# Antibody mutations against a bacterial DUF5655 domain-containing protein

A lone tryptophan sits on a strand in this site on a bacterial DUF5655 domain-containing protein. It shares the surface with several acidic residues and a loop containing proline and glycines. The binder is an antibody Fv. All structures and binding effects here are computed, not measured.

Target: MDTQTADKLATFLDTWTADPNQTKDCFTALKAHLEGLDGIKLDFVPRPGITYSLRAAHENQSKRSLFAMVDVIDDDPADRWLSVCFYNDLVDDPQELGDEVPGGLMGEDAKCFDLYEGDDDMVRYIKERLRAACLAAAKK

Starting design: VH: QVQLVQSGAEVKKPGASVKVSCKAFGYSFIQYIIHWVRQAPGQGLEWVGWIFPYYGDTRYAQKFQGRVTMTRDTSISTAYMELSRLRSDDTAVYYCARALAYRVLAASSWGQGTMVTVSS VL: DIQMTQSPSSVSASVGDRVTIACQASQYVRNKLNWYQQRPGKAPQLLIYAANDLRSGVPSRFSGSGSGTDFTLTINSLQPEDFATYYCQQDLNSLVTFGGGTKLEIK

In silico complex, binder last:
Amino acid sequence: MDTQTADKLATFLDTWTADPNQTKDCFTALKAHLEGLDGIKLDFVPRPGITYSLRAAHENQSKRSLFAMVDVIDDDPADRWLSVCFYNDLVDDPQELGDEVPGGLMGEDAKCFDLYEGDDDMVRYIKERLRAACLAAAKK
Amino acid sequence: QVQLVQSGAEVKKPGASVKVSCKAFGYSFIQYIIHWVRQAPGQGLEWVGWIFPYYGDTRYAQKFQGRVTMTRDTSISTAYMELSRLRSDDTAVYYCARALAYRVLAASSWGQGTMVTVSS
Amino acid sequence: DIQMTQSPSSVSASVGDRVTIACQASQYVRNKLNWYQQRPGKAPQLLIYAANDLRSGVPSRFSGSGSGTDFTLTINSLQPEDFATYYCQQDLNSLVTFGGGTKLEIK
């Protein structure tokens, strides 16, 4: 992540002050987990009023520009929540906690996991999926 | 501020097609799913399908698969629903409605409705 | 397809009453359940999403509860503007089904 993009992410986090359901803690935990993955490349795309998108890729990916997105939904900045989307072929969902979203990730079918409030079990479940997707993306 | 304005009432004969438009105002049109929902006179709400204008992807209720086509024109922020091979039981008010958020499908803003009457 | 069953189909109540409306899904839908109000001759309006989250601007006398298959809309201290038809709606896996509706009438 270049310096300018990193500054945008830091500014977003500094200005995210209204968090009644503790989803900012979830976002920062997912961000830290991603930062620790081997071969990770992160990008940040701010779209105020829509989403703030943390996009994850593996350095060895060739077909796709990312393997997952951690989106902060910003339709109501006073009550933000998270949607974590994977390409459907890069994630398993044995507990059936995600939603199928046709065309939901760069026009391809996605599996998305929503966090409306702090939930340590769901954060752990998503972290496991992020690690597995990163490893799978390294081979494609 | 979000506003959806639909085309006017239509009277059709059985076997014809109808195309209803829904023009969006006050938000970024391509970023939110648009639902189509109908309501026959004196009846409940029935989901027809949705379109995601960014990519043009659609999902239709099984009952309408093969008879409905949803499209959009992003240059004029307008969604369309076309229903073919009309029958008298397709007589209904047809609504467009915008999803609440990018990933929340709850229909938060509704158009005024378009009455489609199918009679011989 | 997931079937949504509302009960009762109609209810009569007075201003100030507390009313509950039930919605039952034919299979597990987690919290993917929304509630709408429709006044006669008007388009529906969203009241509650994700089972229990009030849409901005909706009065606090409305509340939603439940998860999985059994959901309830509660209206405390009915007001004259609350006499309308109420619909539940599920959206699991980006597929949508409405309940049959509950008509709330003035007694």

Numbering runs sequentially along each chain. Antibody residues are marked heavy-chain or light-chain, and all others belong to the target. Each design is compared with the reference, the best design so far.

## Glutamate in place of heavy-chain Arg103

This CDR-H3 arginine rests against target Ile73, Trp81, Ser83 and Cys112. Glutamate is predicted to destabilize the complex and is dropped. No reliable pose emerges, but an added negative charge plausibly suits this acidic surface poorly.

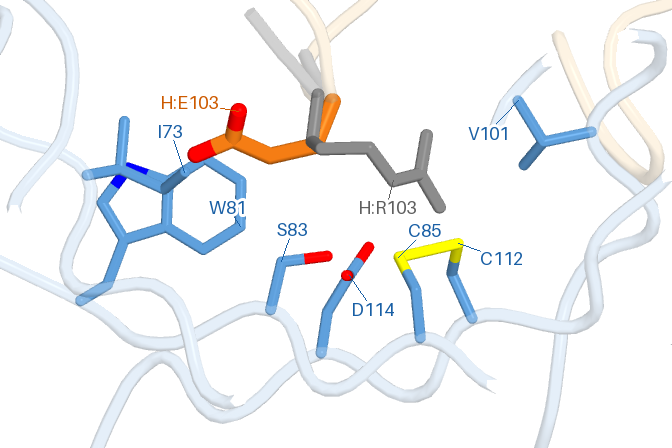
Glutamate (orange) in place of heavy-chain Arg103 (gray), overlaid on the reference pose, with target residues including Ile73, Trp81 and Asp114 in blue. In every panel, a dashed line is a polar contact in that particular model; the text counts only contacts that most of the models share.

## Isoleucine in place of heavy-chain Ser28

The serine, in CDR-H1, makes no lasting target contact. Predicted stability is about the same with isoleucine, so the reference stands. The new side chain cannot be placed with confidence.

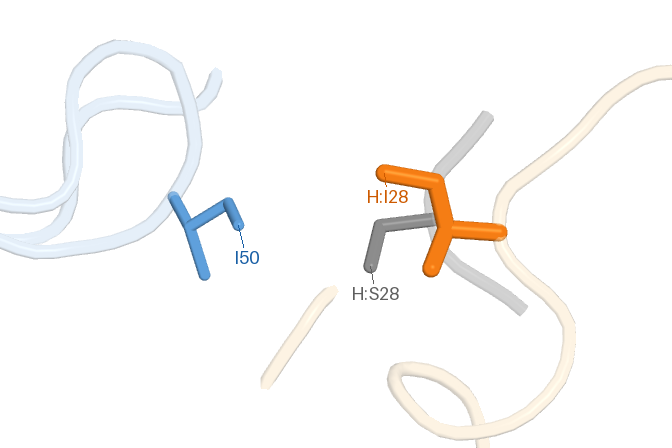
Isoleucine in place of heavy-chain Ser28, with target Ile50.

## Glycine in place of light-chain Ser94

This CDR-L3 serine hydrogen-bonds to the backbone of target Glu100. The mutation is predicted to destabilize the complex, and serine stays. The pose is uncertain, though glycine may forfeit that bond or loosen the loop.

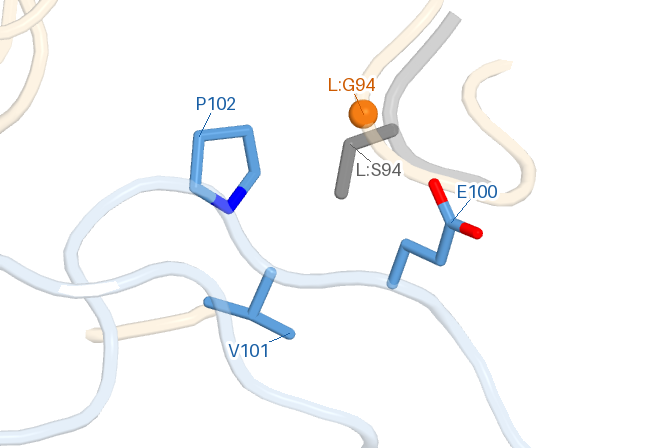
Glycine in place of light-chain Ser94, with target Glu100, Val101 and Pro102.

## Valine in place of heavy-chain Arg103

Valine replaces the arginine lying across target Ile73, Trp81, Ser83 and Cys112. A less stable complex is predicted, so the reference is unchanged. There is no dependable pose, but a short, branched side chain may lack the necessary reach.

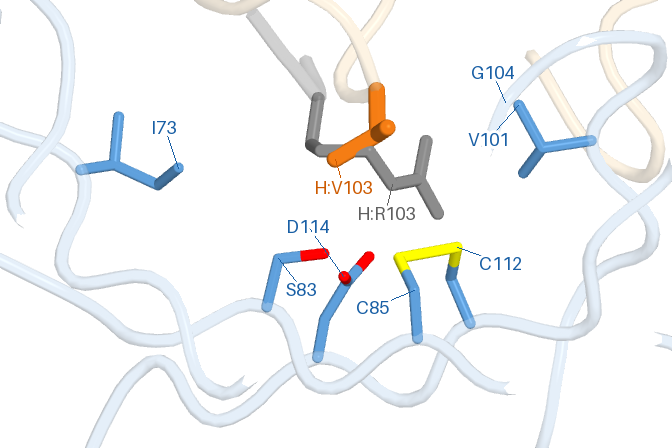
Valine in place of heavy-chain Arg103, with target Ile73, Ser83 and Cys112.

## Leucine in place of heavy-chain Gln31, tyrosine in place of heavy-chain Arg103

The CDR-H1 glutamine hydrogen-bonds to target Arg47 and touches Ile50, while the arginine covers the strands around Trp81. Together the mutations are predicted to destabilize the complex, and neither is kept. The geometry is unresolved, and either could be responsible.

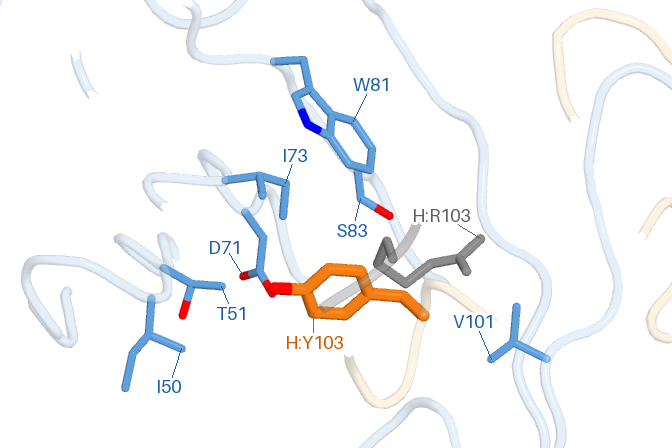
Tyrosine in place of heavy-chain Arg103, with target Asp71, Ile73 and Trp81.

## Histidine in place of light-chain Lys32

This CDR-L1 lysine forms salt bridges with target Asp99 and Asp114 and a hydrogen bond with Tyr116. Histidine is predicted to destabilize the complex and is set aside. Its contacts are uncertain, but a shorter, mostly neutral residue probably pairs less well with two carboxylates.

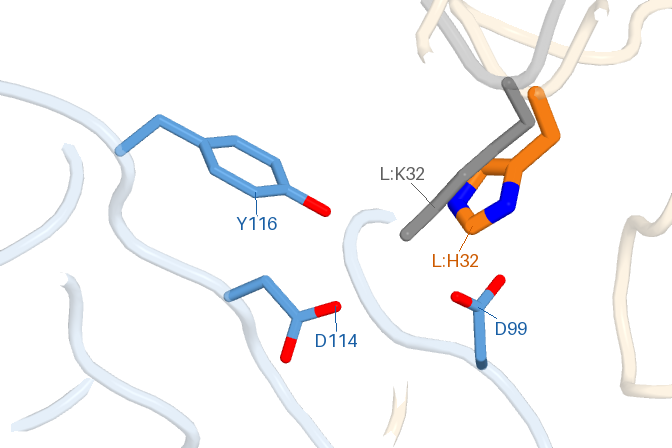
Histidine in place of light-chain Lys32, with target Asp99, Asp114 and Tyr116.

## Alanine in place of light-chain Lys32

Alanine leaves a methyl group where lysine meets target Asp99, Asp114 and Tyr116. The prediction is a destabilized complex, so lysine remains. Losing the salt bridges is the likely cause, although no trustworthy pose confirms it.

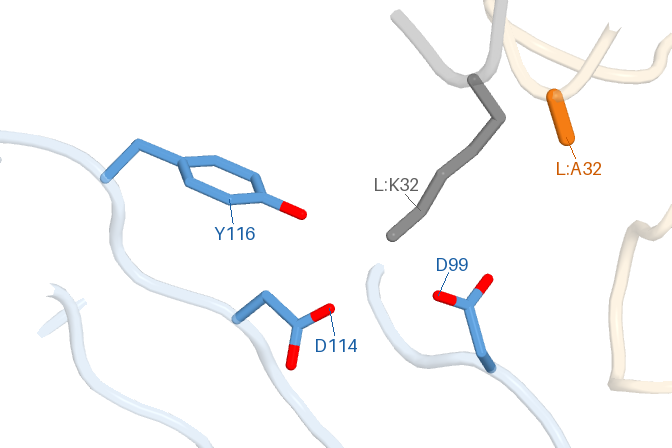
Alanine in place of light-chain Lys32, with target Asp99, Asp114 and Tyr116.

## Arginine in place of light-chain Asp53

The aspartate, in CDR-L2, has no consistent partner on the target. Arginine is predicted to stabilize the complex greatly, and this design becomes the reference.

The arginine forms a salt bridge with target Asp79 and lies against Tyr116. That tyrosine also gains contact with light-chain Ala50 while losing its hydrogen bond to light-chain Lys32, which now presses against Asp99. Heavy-chain Tyr102 picks up target Ile50. The gain probably comes from exchanging an acid near an acidic surface for a long cation that reaches both a carboxylate and an aromatic ring.

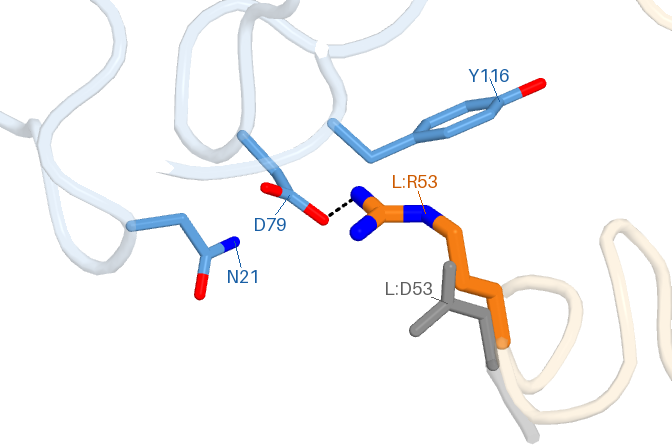
Arginine in place of light-chain Asp53, with target Asn21, Asp79 and Tyr116.

## Glutamate in place of light-chain Lys32

In the new reference, this lysine still bridges target Asp99 and Asp114. Reversing its charge is predicted to destabilize the complex severely, and the mutation is discarded. Glutamate sits close to both aspartates, presumably turning attraction into repulsion. Taken with histidine and alanine, this suggests the position needs a positive charge.

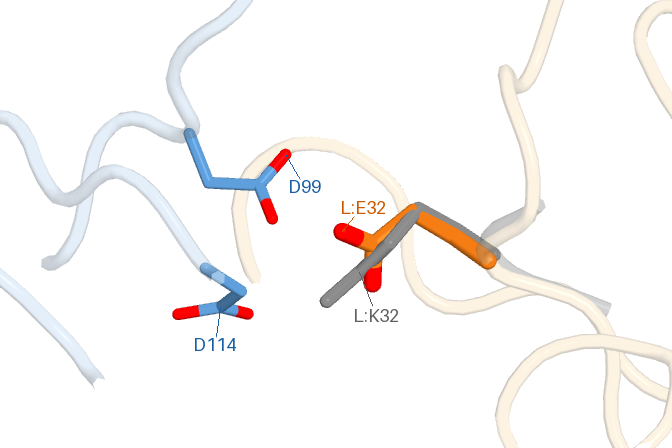
Glutamate in place of light-chain Lys32, with target Asp99 and Asp114.

## Valine in place of heavy-chain Asp57

This CDR-H2 aspartate touches target Gly103. Valine is predicted to stabilize the complex and joins light-chain Arg53 in the reference. It contacts both Pro102 and Gly103, and a nonpolar side chain likely suits that uncharged stretch of loop better than a carboxylate. Elsewhere, heavy-chain Arg103 trades a salt bridge with Asp71 for a hydrogen bond to Ser83.

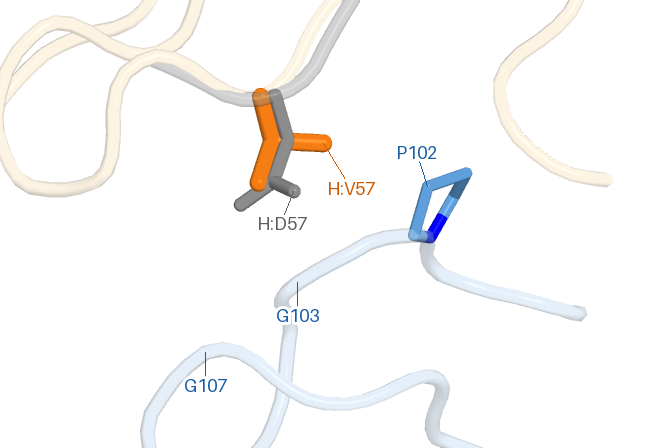
Valine in place of heavy-chain Asp57, with target Pro102, Gly103 and Gly107.

## Phenylalanine in place of heavy-chain Arg103

The arginine now touches target Ile73, Ser83 and Cys112, hydrogen-bonds to Ser83 and pairs with Asp114. Phenylalanine leaves predicted stability essentially unchanged, so arginine is retained. The ring settles against Val101 and Gly104, while heavy-chain Ala101 shifts from target Asp75 to Trp81. New packing may offset the lost polar bonds, so a charge does not appear essential here.

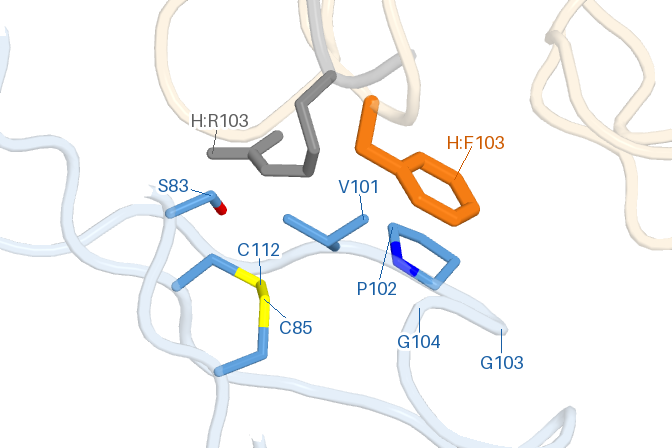
Phenylalanine in place of heavy-chain Arg103, with target Ser83, Val101 and Gly104.

## Methionine in place of heavy-chain Arg103, asparagine in place of light-chain Ser94

The arginine's partners include target Ser83 and Asp114, and the serine bonds to the Glu100 backbone. This pair is predicted to destabilize the complex and is not carried forward. Methionine touches Val101, asparagine preserves the backbone bond, and light-chain Arg53 gains one to the Tyr116 backbone. Methionine may compensate less well than phenylalanine, but the two mutations cannot be separated.

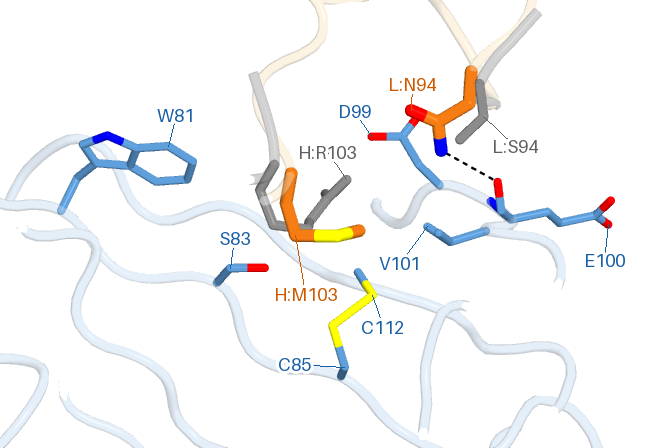
Methionine in place of heavy-chain Arg103 and asparagine in place of light-chain Ser94, with target Ser83, Glu100 and Val101.

## Arginine in place of light-chain Ser94

A long cation replaces the serine bonded to the backbone of target Glu100. Strong destabilization of the complex is predicted, and serine stays. The arginine loses that bond, contacts Val101 and Pro102, and pairs with Asp99, which gives up its salt bridge to light-chain Lys32. Heavy-chain Arg103 gains a bridge to Asp71 but loses its Ser83 hydrogen bond and Cys112 contact. The new ion pair seems to displace more useful interactions.

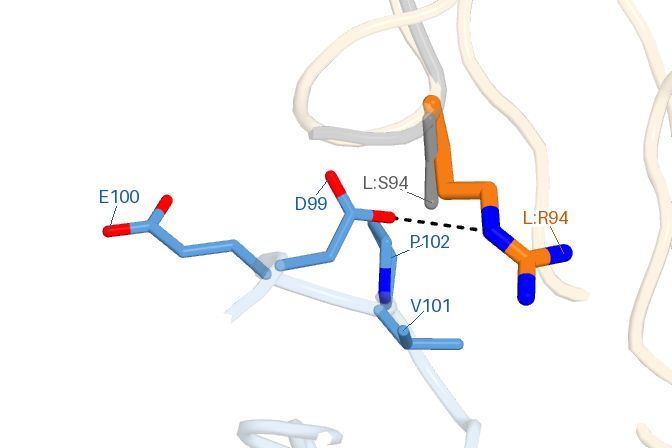
Arginine in place of light-chain Ser94, with target Asp99, Glu100, Val101 and Pro102.

## Lysines in place of heavy-chain Arg103 and light-chain Asn93

The arginine engages target Ile73, Ser83, Cys112 and Asp114. The CDR-L3 asparagine bonds through its backbone to Asp99, rests on Glu100 and hydrogen-bonds to that residue's backbone. The two lysines are predicted to destabilize the complex sharply, so both are dropped. The heavy-chain lysine touches only Cys85, and the light-chain lysine keeps only the Asp99 bond. Either set of losses could explain the result.

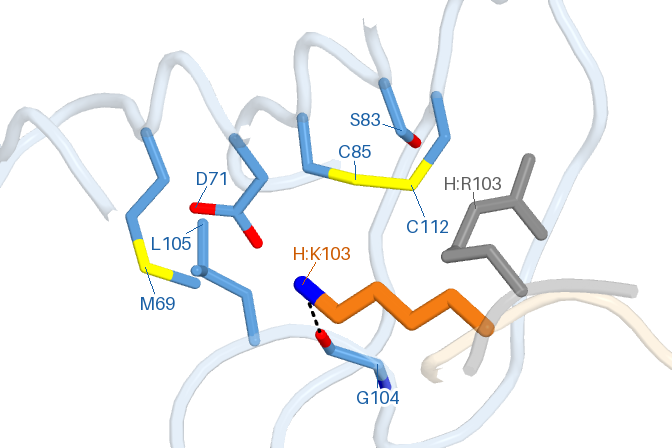
Lysine in place of heavy-chain Arg103, with target Asp71, Ser83 and Cys85.

## Aspartate in place of heavy-chain Gln31, serine in place of heavy-chain Val104

The glutamine hydrogen-bonds to target Arg47 and touches Ile50, while the CDR-H3 valine leans on Trp81. This design is predicted to stabilize the complex, and both mutations enter the reference.

Aspartate forms a salt bridge with Arg47 and keeps the Ile50 contact, whereas serine only grazes Trp81. Heavy-chain Arg103 regains Asp71 and leaves Cys112, light-chain Arg30 bonds to the Leu97 backbone, and light-chain Tyr49 meets Tyr116. The Arg47 bridge is a plausible contributor, but neither mutation is tested alone.

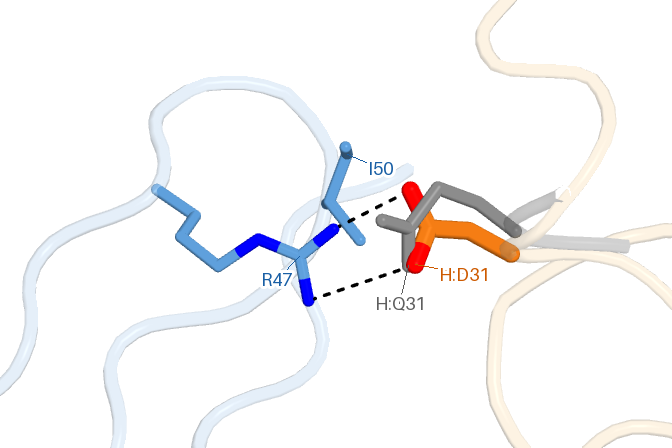
Aspartate in place of heavy-chain Gln31, with target Arg47 and Ile50.

## Lysine in place of heavy-chain Arg98, isoleucine in place of light-chain Leu92

The arginine just brushes target Asp75, as the leucine does Asp99. The pair is predicted neither to stabilize nor to destabilize the complex appreciably, and the reference holds. Lysine finds no steady partner, and isoleucine still skims Asp99. Packing is lost between light-chain Tyr49 and target Tyr116, and between light-chain Asn93 and target Glu100, apparently at little cost.

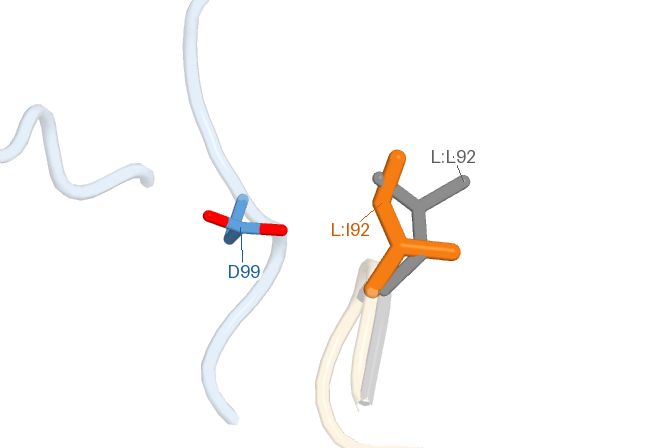
Isoleucine in place of light-chain Leu92, with target Asp99.

## The resulting design and what the predictions favor

The best design has arginine in place of light-chain Asp53, valine in place of heavy-chain Asp57, aspartate in place of heavy-chain Gln31 and serine in place of heavy-chain Val104. Its interface is confidently modelled, and the complex is predicted to be far more stable than the starting one.

Best design: VH: QVQLVQSGAEVKKPGASVKVSCKAFGYSFIDYIIHWVRQAPGQGLEWVGWIFPYYGVTRYAQKFQGRVTMTRDTSISTAYMELSRLRSDDTAVYYCARALAYRSLAASSWGQGTMVTVSS VL: DIQMTQSPSSVSASVGDRVTIACQASQYVRNKLNWYQQRPGKAPQLLIYAANRLRSGVPSRFSGSGSGTDFTLTINSLQPEDFATYYCQQDLNSLVTFGGGTKLEIK

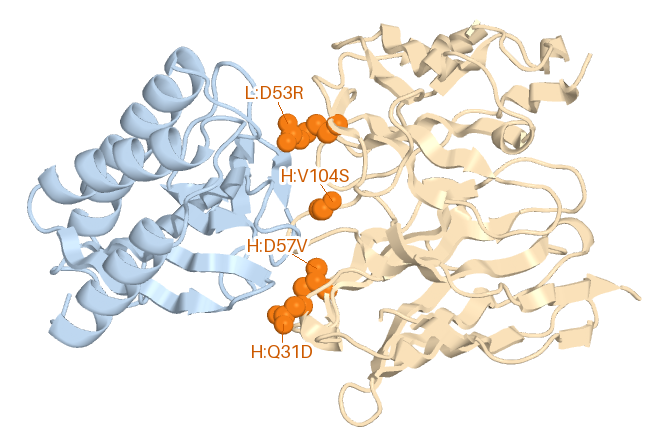
The whole complex, with the target pale blue, the antibody pale orange and side chains that differ from the start as orange spheres.

The predictions favor well-placed cations facing the target's acids: light-chain Lys32 at Asp99 and Asp114, and light-chain Arg53 at Asp79 and Tyr116. They also favor nonpolar heavy-chain Val57 against Pro102 and Gly103, and small, polar light-chain Ser94 on the Glu100 backbone, which light-chain Asn93 also holds. Heavy-chain position 103 does about equally well with arginine or phenylalanine, suggesting a large side chain with a flat end. Heavy-chain Asp31, facing Arg47, is supported only together with heavy-chain Ser104.

They disfavor removing or reversing the charge of light-chain Lys32, glutamate or valine at heavy-chain position 103, and glycine or arginine at light-chain position 94. Even on this acidic target, an extra cation can lower predicted stability, apparently when it competes for a carboxylate that already has a partner.